Client: How does a binder grip a site where charged side chains and polar backbone lie beside a bulky tryptophan? My target is the 26 kDa repressor protein, or regulatory protein CI, from Gammaproteobacteria, and my binder is a nanobody.

The target reads: MSNEKREFSQRLRAAMRAIGMVERPSVLEREFNANFWGRSVSFQAVSRWMNGKSIPTQDKLQVLAALLRMEPHALRYGERAARRARIHERGLPAWLSTADRQDRAAVEAFMALPPAQRKLARELIISLAKSSRR

The starting nanobody reads: DVQLVESGGGLVQAGGSLRLSCAASGFTLSNYLTYWGRQAPGKGREWVSGIPALFGATAYAKSVKGRFTISRDNAKNTLYLQMNNLKPEDTALYYCARKSVTGSGPDYWGQGTQVTVSS

Consultant: It has to replace the water around polar groups with hydrogen bonds while fitting closely against nonpolar surface. Every structure and outcome we discuss is computed, not measured. Numbering is sequential along each chain, without an antibody scheme. Each candidate is compared with the baseline, the best design so far.

Client: Begin with Y32L and T102E. In CDR1, Tyr32 hydrogen-bonds to target Arg30, while Thr102 in CDR3 grazes target Glu29 and Asn33.

Consultant: This candidate ranks far lower, with no reliable binding pose. Leucine cannot keep tyrosine's hydrogen bond, and the new glutamate may repel target Glu29.

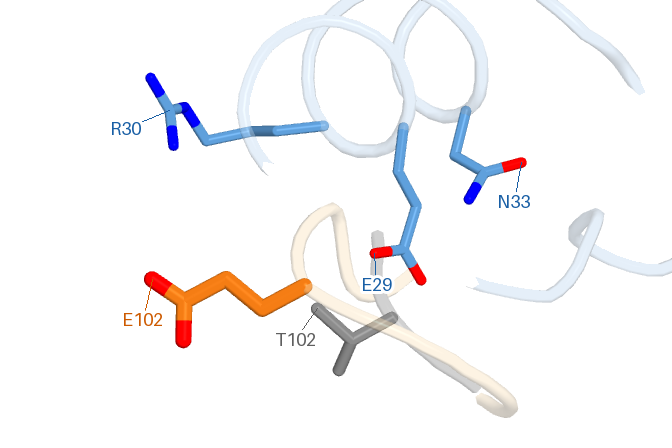
T102E near target Glu29, Arg30 and Asn33, with the old side chain gray, the new one orange and target residues blue. Dashes in these pictures mark polar contacts in a single prediction; only those that persist from model to model count as bonds in the text.

Client: What about L33R with G50R? Leu33 in CDR1 lies against target Ala34 and Trp37, bonding backbone to backbone with Ala34. Gly50 in CDR2 just reaches that tryptophan.

Consultant: The pair is predicted to be strongly deleterious, and the docking becomes uncertain. Long, charged arginines probably fit poorly around the tryptophan ring.

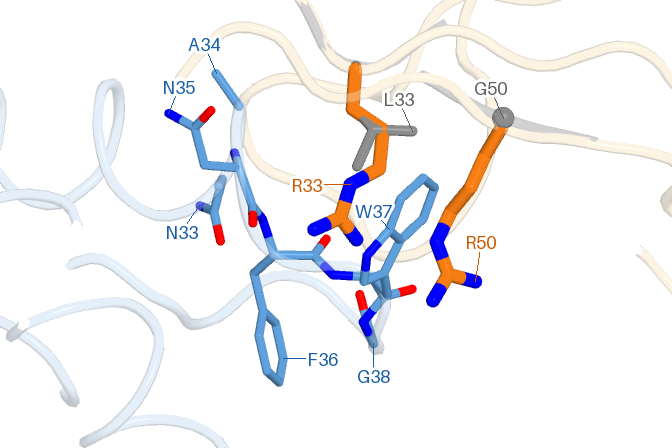
L33R and G50R, overlaid on the baseline pose, with target Ala34 and Trp37.

Client: And V101S with S104N, both in CDR3? Val101 rests on target Arg30 and Ala34, with a backbone hydrogen bond to Asn33. Ser104 bonds to target Arg39.

Consultant: They rank much lower, leaving no trustworthy contacts to inspect. Serine may offer too little packing surface, or asparagine may disturb the bond to Arg39.

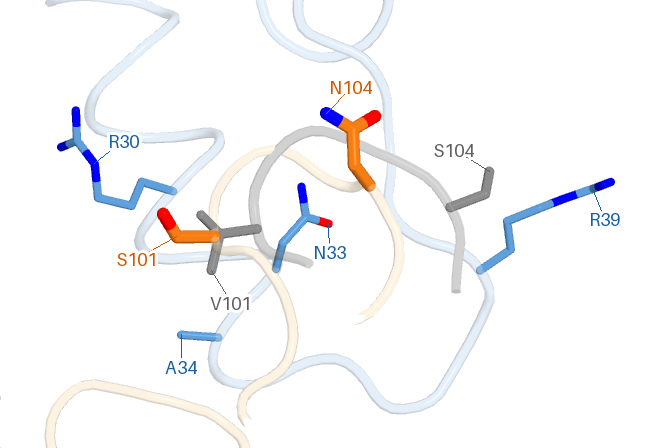
V101S and S104N with target Arg30, Asn33, Ala34 and Arg39.

Client: Take A53Y and T102N. Ala53 in CDR2 nestles against target Ala34, and its backbone bonds to Ala34 and Asn35. Thr102 makes only glancing contact.

Consultant: The prediction is strongly deleterious, without a dependable pose. I suspect tyrosine crowds a spot where the backbones must approach closely, though T102N could contribute.

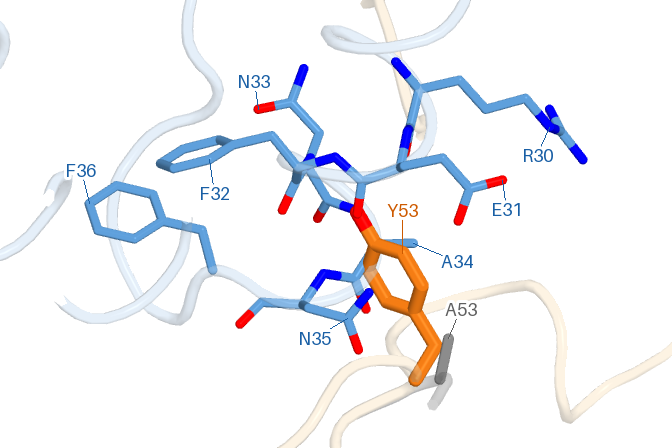
A53Y, overlaid on the baseline pose, near target Ala34 and Asn35.

Client: How do L33I and A59D fare? Leu33 contacts target Ala34 and Trp37, and Ala59 in CDR2 also leans on Trp37.

Consultant: They rank far lower, and no convincing complex emerges. Burying aspartate against the ring would be costly, and isoleucine, branching nearer the backbone, may not reproduce leucine's fit.

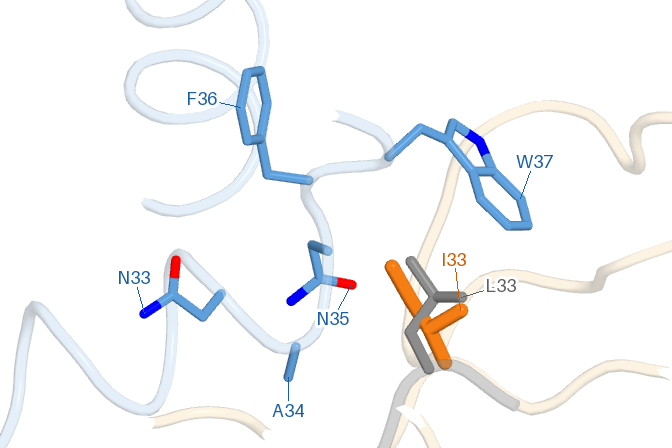
L33I with target Ala34, Trp37 and their neighbors.

Client: Consider N31D and F55V. Asn31 in CDR1 brushes target Arg30 and Ala34, while Phe55 in CDR2 lies against target Asn35 and Ala66.

Consultant: This is predicted to be neutral, so the starting design remains the baseline. Asp31 grazes target Ala34. Val55 meets target Asn35, Ala66 and Leu67 and gains a backbone hydrogen bond to Asn35, while binder Leu54 loses its packing there. An aromatic ring seems dispensable at position 55.

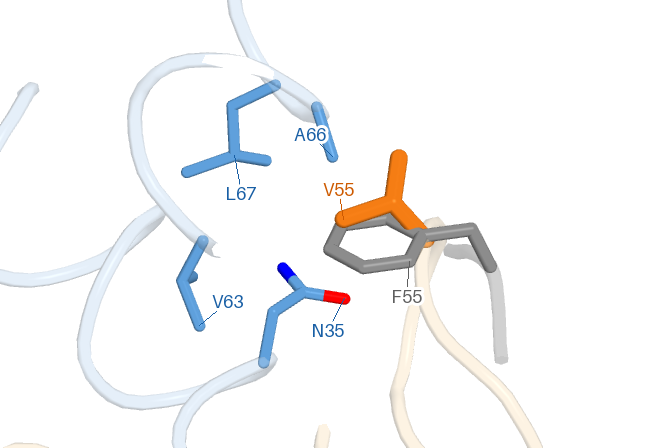
F55V with target Asn35, Ala66 and Leu67.

Client: What of L54Y and V101Y? Leu54 in CDR2 touches target Asn35 and bonds to it through the backbone. Val101 sits by target Arg30, Asn33 and Ala34.

Consultant: The candidate ranks lower, with its placement unresolved. Either ring might be too bulky to preserve the nearby backbone bonds.

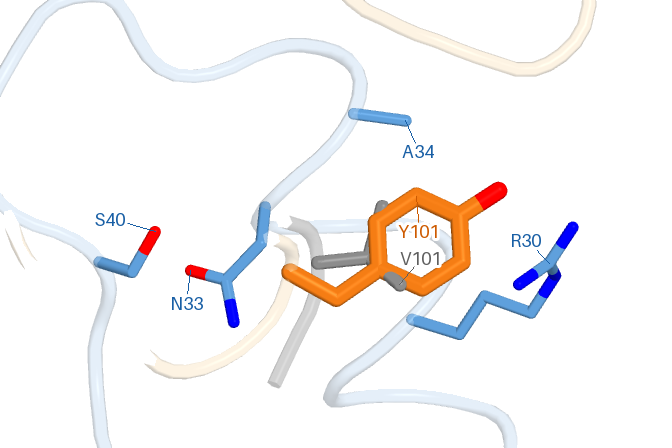
V101Y, overlaid on the baseline pose, with target Arg30, Asn33 and Ala34.

Client: And G50D with A59S? Gly50 skims target Trp37, and Ala59 rests against it.

Consultant: Together they are predicted to be highly deleterious. There is no credible pose, but added polarity around the tryptophan is a plausible cause.

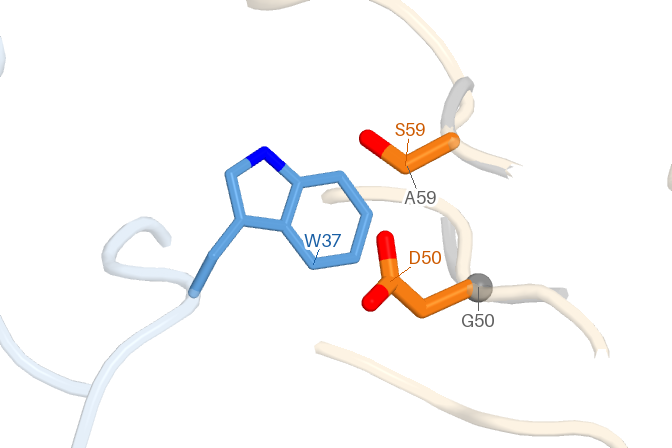
G50D and A59S, overlaid on the baseline pose, with target Trp37.

Client: Try N31F and L54H. Asn31 lightly touches target Arg30 and Ala34, and Leu54 engages target Asn35.

Consultant: That ranks lower. Phe31 makes a backbone hydrogen bond to target Arg30, against which binder Tyr32 now packs. His54 bonds to target Glu31 and keeps the backbone bond to Asn35, though not the packing. With these gains, the contacts do not readily explain the decline.

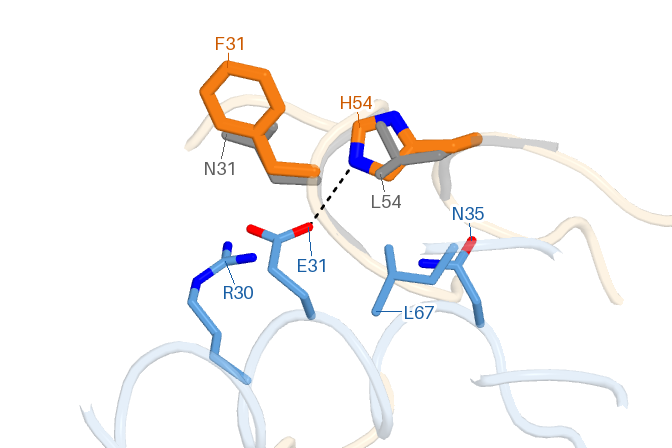
N31F and L54H with target Arg30, Glu31 and Asn35.

Client: Suppose L54H comes with G50A instead, changing the leucine on target Asn35 and the glycine at the edge of target Trp37.

Consultant: The predicted effect is deleterious, and the pose is doubtful. Even a methyl group may crowd position 50, but both candidates containing L54H rank lower, so the histidine could be responsible.

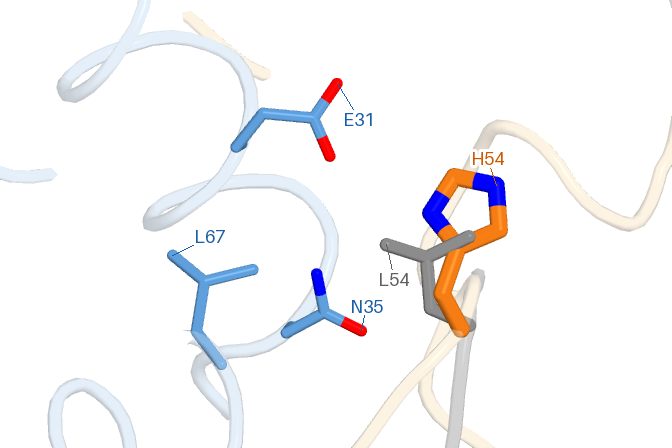
L54H with target Glu31, Asn35 and Leu67.

Client: What happens with Y32F and K99V? Tyr32 bonds to target Arg30. Lys99 in CDR3 hydrogen-bonds to the target backbone at Asn33, Phe36 and Gly38, and lies against Ser40.

Consultant: The candidate ranks far lower and has no clear binding mode. Both mutations remove hydrogen-bonding groups. Lysine's ammonium probably suits the backbone carbonyls here, which valine cannot satisfy.

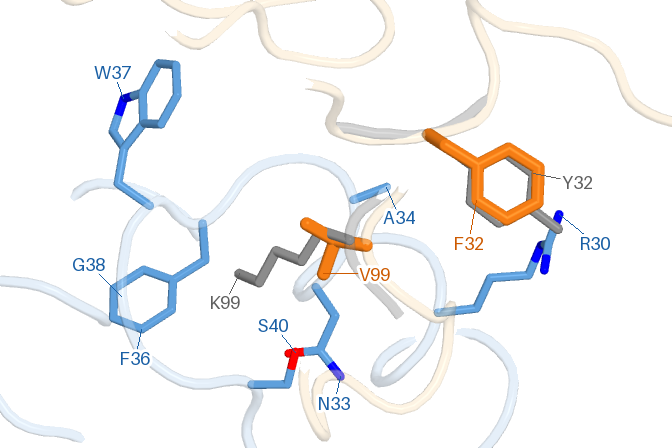
Y32F and K99V, overlaid on the baseline pose, with target Arg30, Asn33, Phe36 and Gly38.

Client: And G50Y with S100R? Gly50 is just within reach of target Trp37, and Ser100 in CDR3 has a backbone bond to target Ser40.

Consultant: These are predicted to be strongly deleterious, with no reliable arrangement. Both add considerable bulk, so crowding is a reasonable guess.

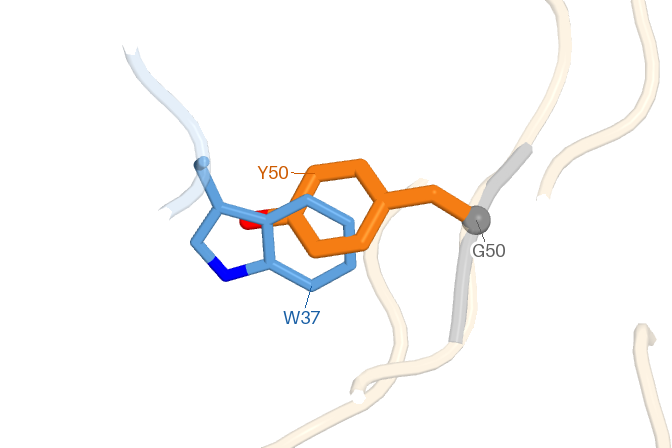
G50Y, overlaid on the baseline pose, with target Trp37.

Client: How about N31R and P52L? Asn31 grazes target Arg30 and Ala34, and Pro52 in CDR2 sits against target Asn35 and Trp37.

Consultant: This candidate ranks higher and becomes the baseline, carrying both mutations forward. Arg31 forms a salt bridge with target Glu31. It also packs against target Arg30 and makes a backbone bond to it, despite their like charges. Leu52 keeps proline's partners. Binder Leu33 loses its backbone bond to target Ala34, and binder Leu54 its packing against Asn35. The salt bridge, a better fit from leucine, or both may outweigh those losses.

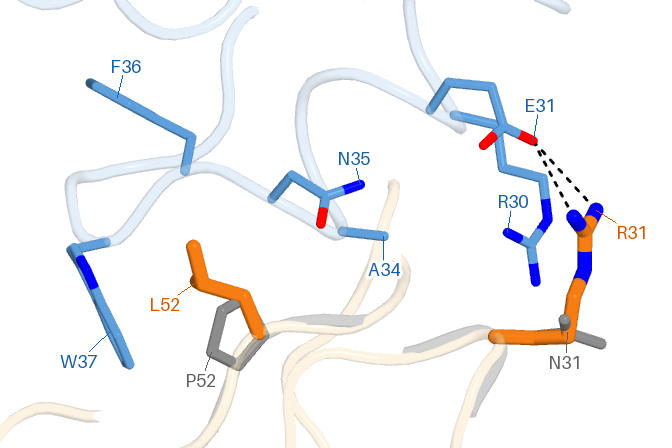
N31R and P52L with target Arg30, Glu31, Asn35 and Trp37.

Client: From there, take A57P and V101T. Ala57 in CDR2 brushes target Trp37. Val101 rests on target Arg30, with its backbone bond to Asn33.

Consultant: They rank far lower. Both new residues keep the old contacts, which leaves the drop unexplained. Proline might strain the CDR2 backbone.

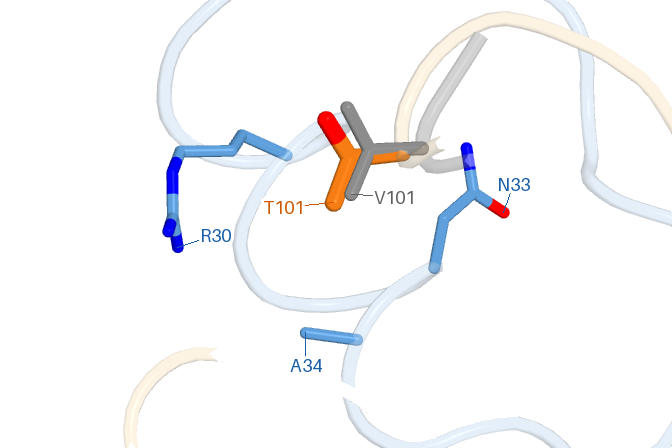
V101T with target Arg30, Asn33 and Ala34.

Client: What about I51Y and L54D, in CDR2? Ile51 scarcely meets target Trp37. Leu54 now lies against target Leu67, retaining its backbone bond to Asn35.

Consultant: A strongly deleterious effect is predicted, and the docking is unsettled. Aspartate probably suits that leucine poorly, while the tyrosine could disturb the nanobody's own packing.

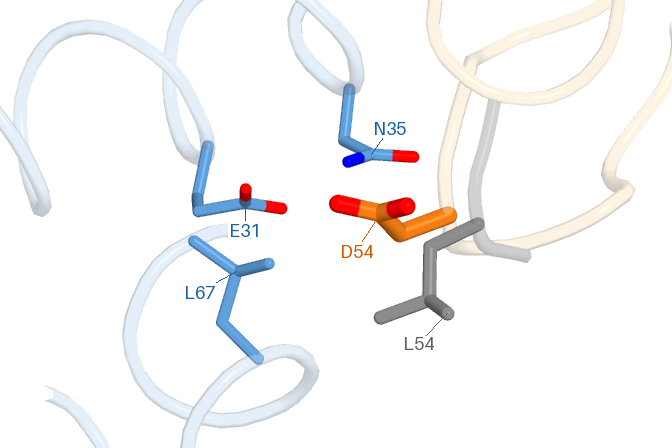
L54D, overlaid on the baseline pose, with target Glu31, Asn35 and Leu67.

Client: And Y32T with A53N? Tyr32 bonds to target Arg30, and Ala53 is tucked against target Ala34, with backbone bonds there and to Asn35.

Consultant: The pair ranks much lower, without a trustworthy pose. Threonine may be too short to reach Arg30, and asparagine, like tyrosine earlier, may be too large for position 53.

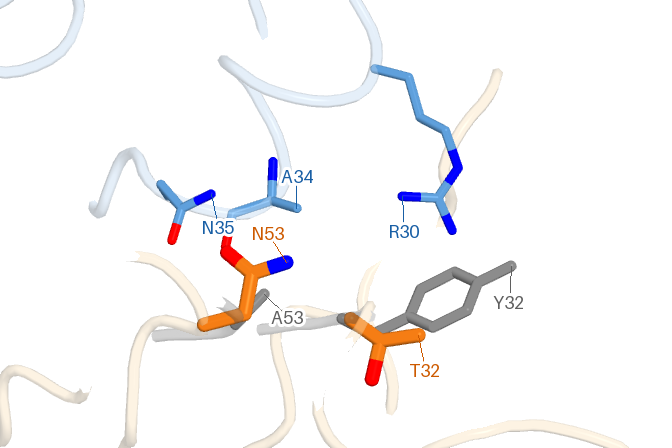
Y32T and A53N, overlaid on the baseline pose, with target Arg30, Ala34 and Asn35.

Client: Consider V101T with P106S. Val101 contacts target Arg30 and Asn33, while Pro106 in CDR3 has no consistent target partner.

Consultant: This is predicted to be beneficial, and both mutations join the baseline. Thr101 keeps valine's contacts, and Ser106 has no lasting ones. Between them, Thr102 now packs against target Glu29, and Gly103 trades its backbone bond to target Ser40 for bonds to Glu29 and the Val41 backbone. Removing proline may let CDR3 settle differently. Since V101T also appears in a candidate that ranks far lower, its accompanying mutation seems to matter.

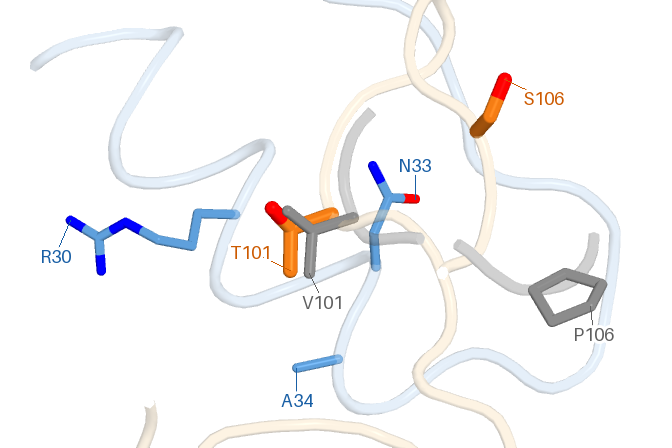
V101T and P106S with target Arg30, Asn33 and Ala34.

Client: How do A57L and K99L fare? Ala57 skims target Trp37. Lys99 bonds to the target backbone at Phe36 and Gly38 and touches Ser40.

Consultant: They rank far lower, and the complex is uncertain. Leucine, like valine, cannot replace lysine's side-chain hydrogen bonds, which is the likely cause, though bulk at position 57 may contribute.

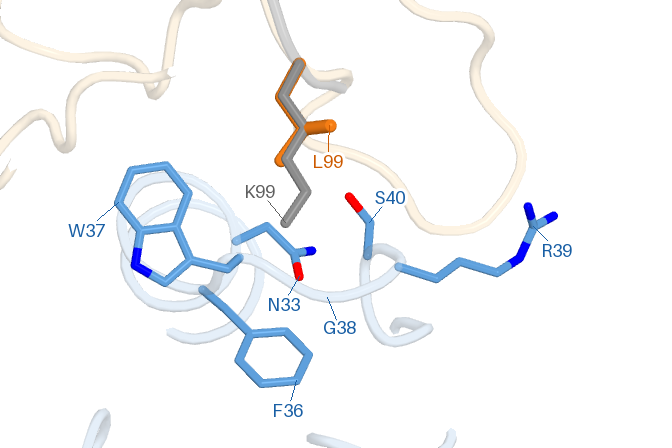
K99L, overlaid on the baseline pose, with target Phe36, Gly38 and Ser40.

Client: Which design is best overall?

Consultant: The one carrying N31R, P52L, V101T and P106S. It ranks far higher than the start, and its interface is predicted with confidence.

Its sequence is: DVQLVESGGGLVQAGGSLRLSCAASGFTLSRYLTYWGRQAPGKGREWVSGILALFGATAYAKSVKGRFTISRDNAKNTLYLQMNNLKPEDTALYYCARKSTTGSGSDYWGQGTQVTVSS

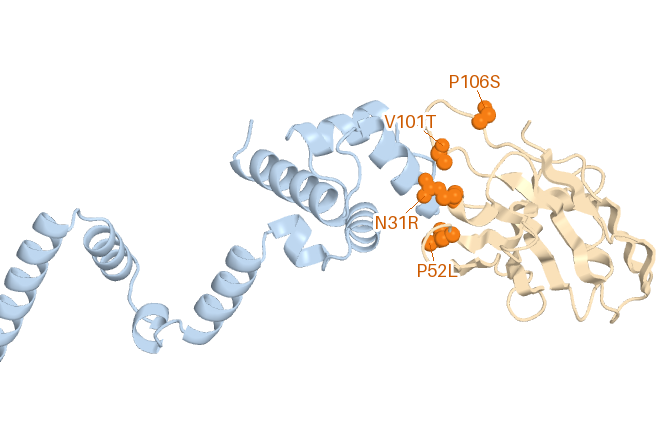
The whole final complex, with the target pale blue, the binder pale orange and side chains that differ from the start as orange spheres.

Client: So what does this target want from a binder?

Consultant: The predictions favor a nonpolar cradle for target Trp37, built from binder Leu33, Leu52, Ala59 and framework Trp47, with glycine left at 50. They favor a small Ala53, whose backbone can meet target Ala34 and Asn35, and a hydrophobic Leu54 against target Ala66 and Leu67.

For the polar surface, they favor binder Lys99 bonding to the target's loop backbone and binder Arg31 pairing with target Glu31, with tyrosine retained at 32. In CDR3, a compact valine or threonine at 101 suits target Arg30, while the backbone of residues 100 to 103 bonds to target Glu29, Asn33, Ser40 and Val41.

They disfavor charge or added polarity around the tryptophan, bulk at binder positions 50 and 53, and nonpolar replacements for Lys99. Because the mutations come in pairs, each single-position preference remains an inference.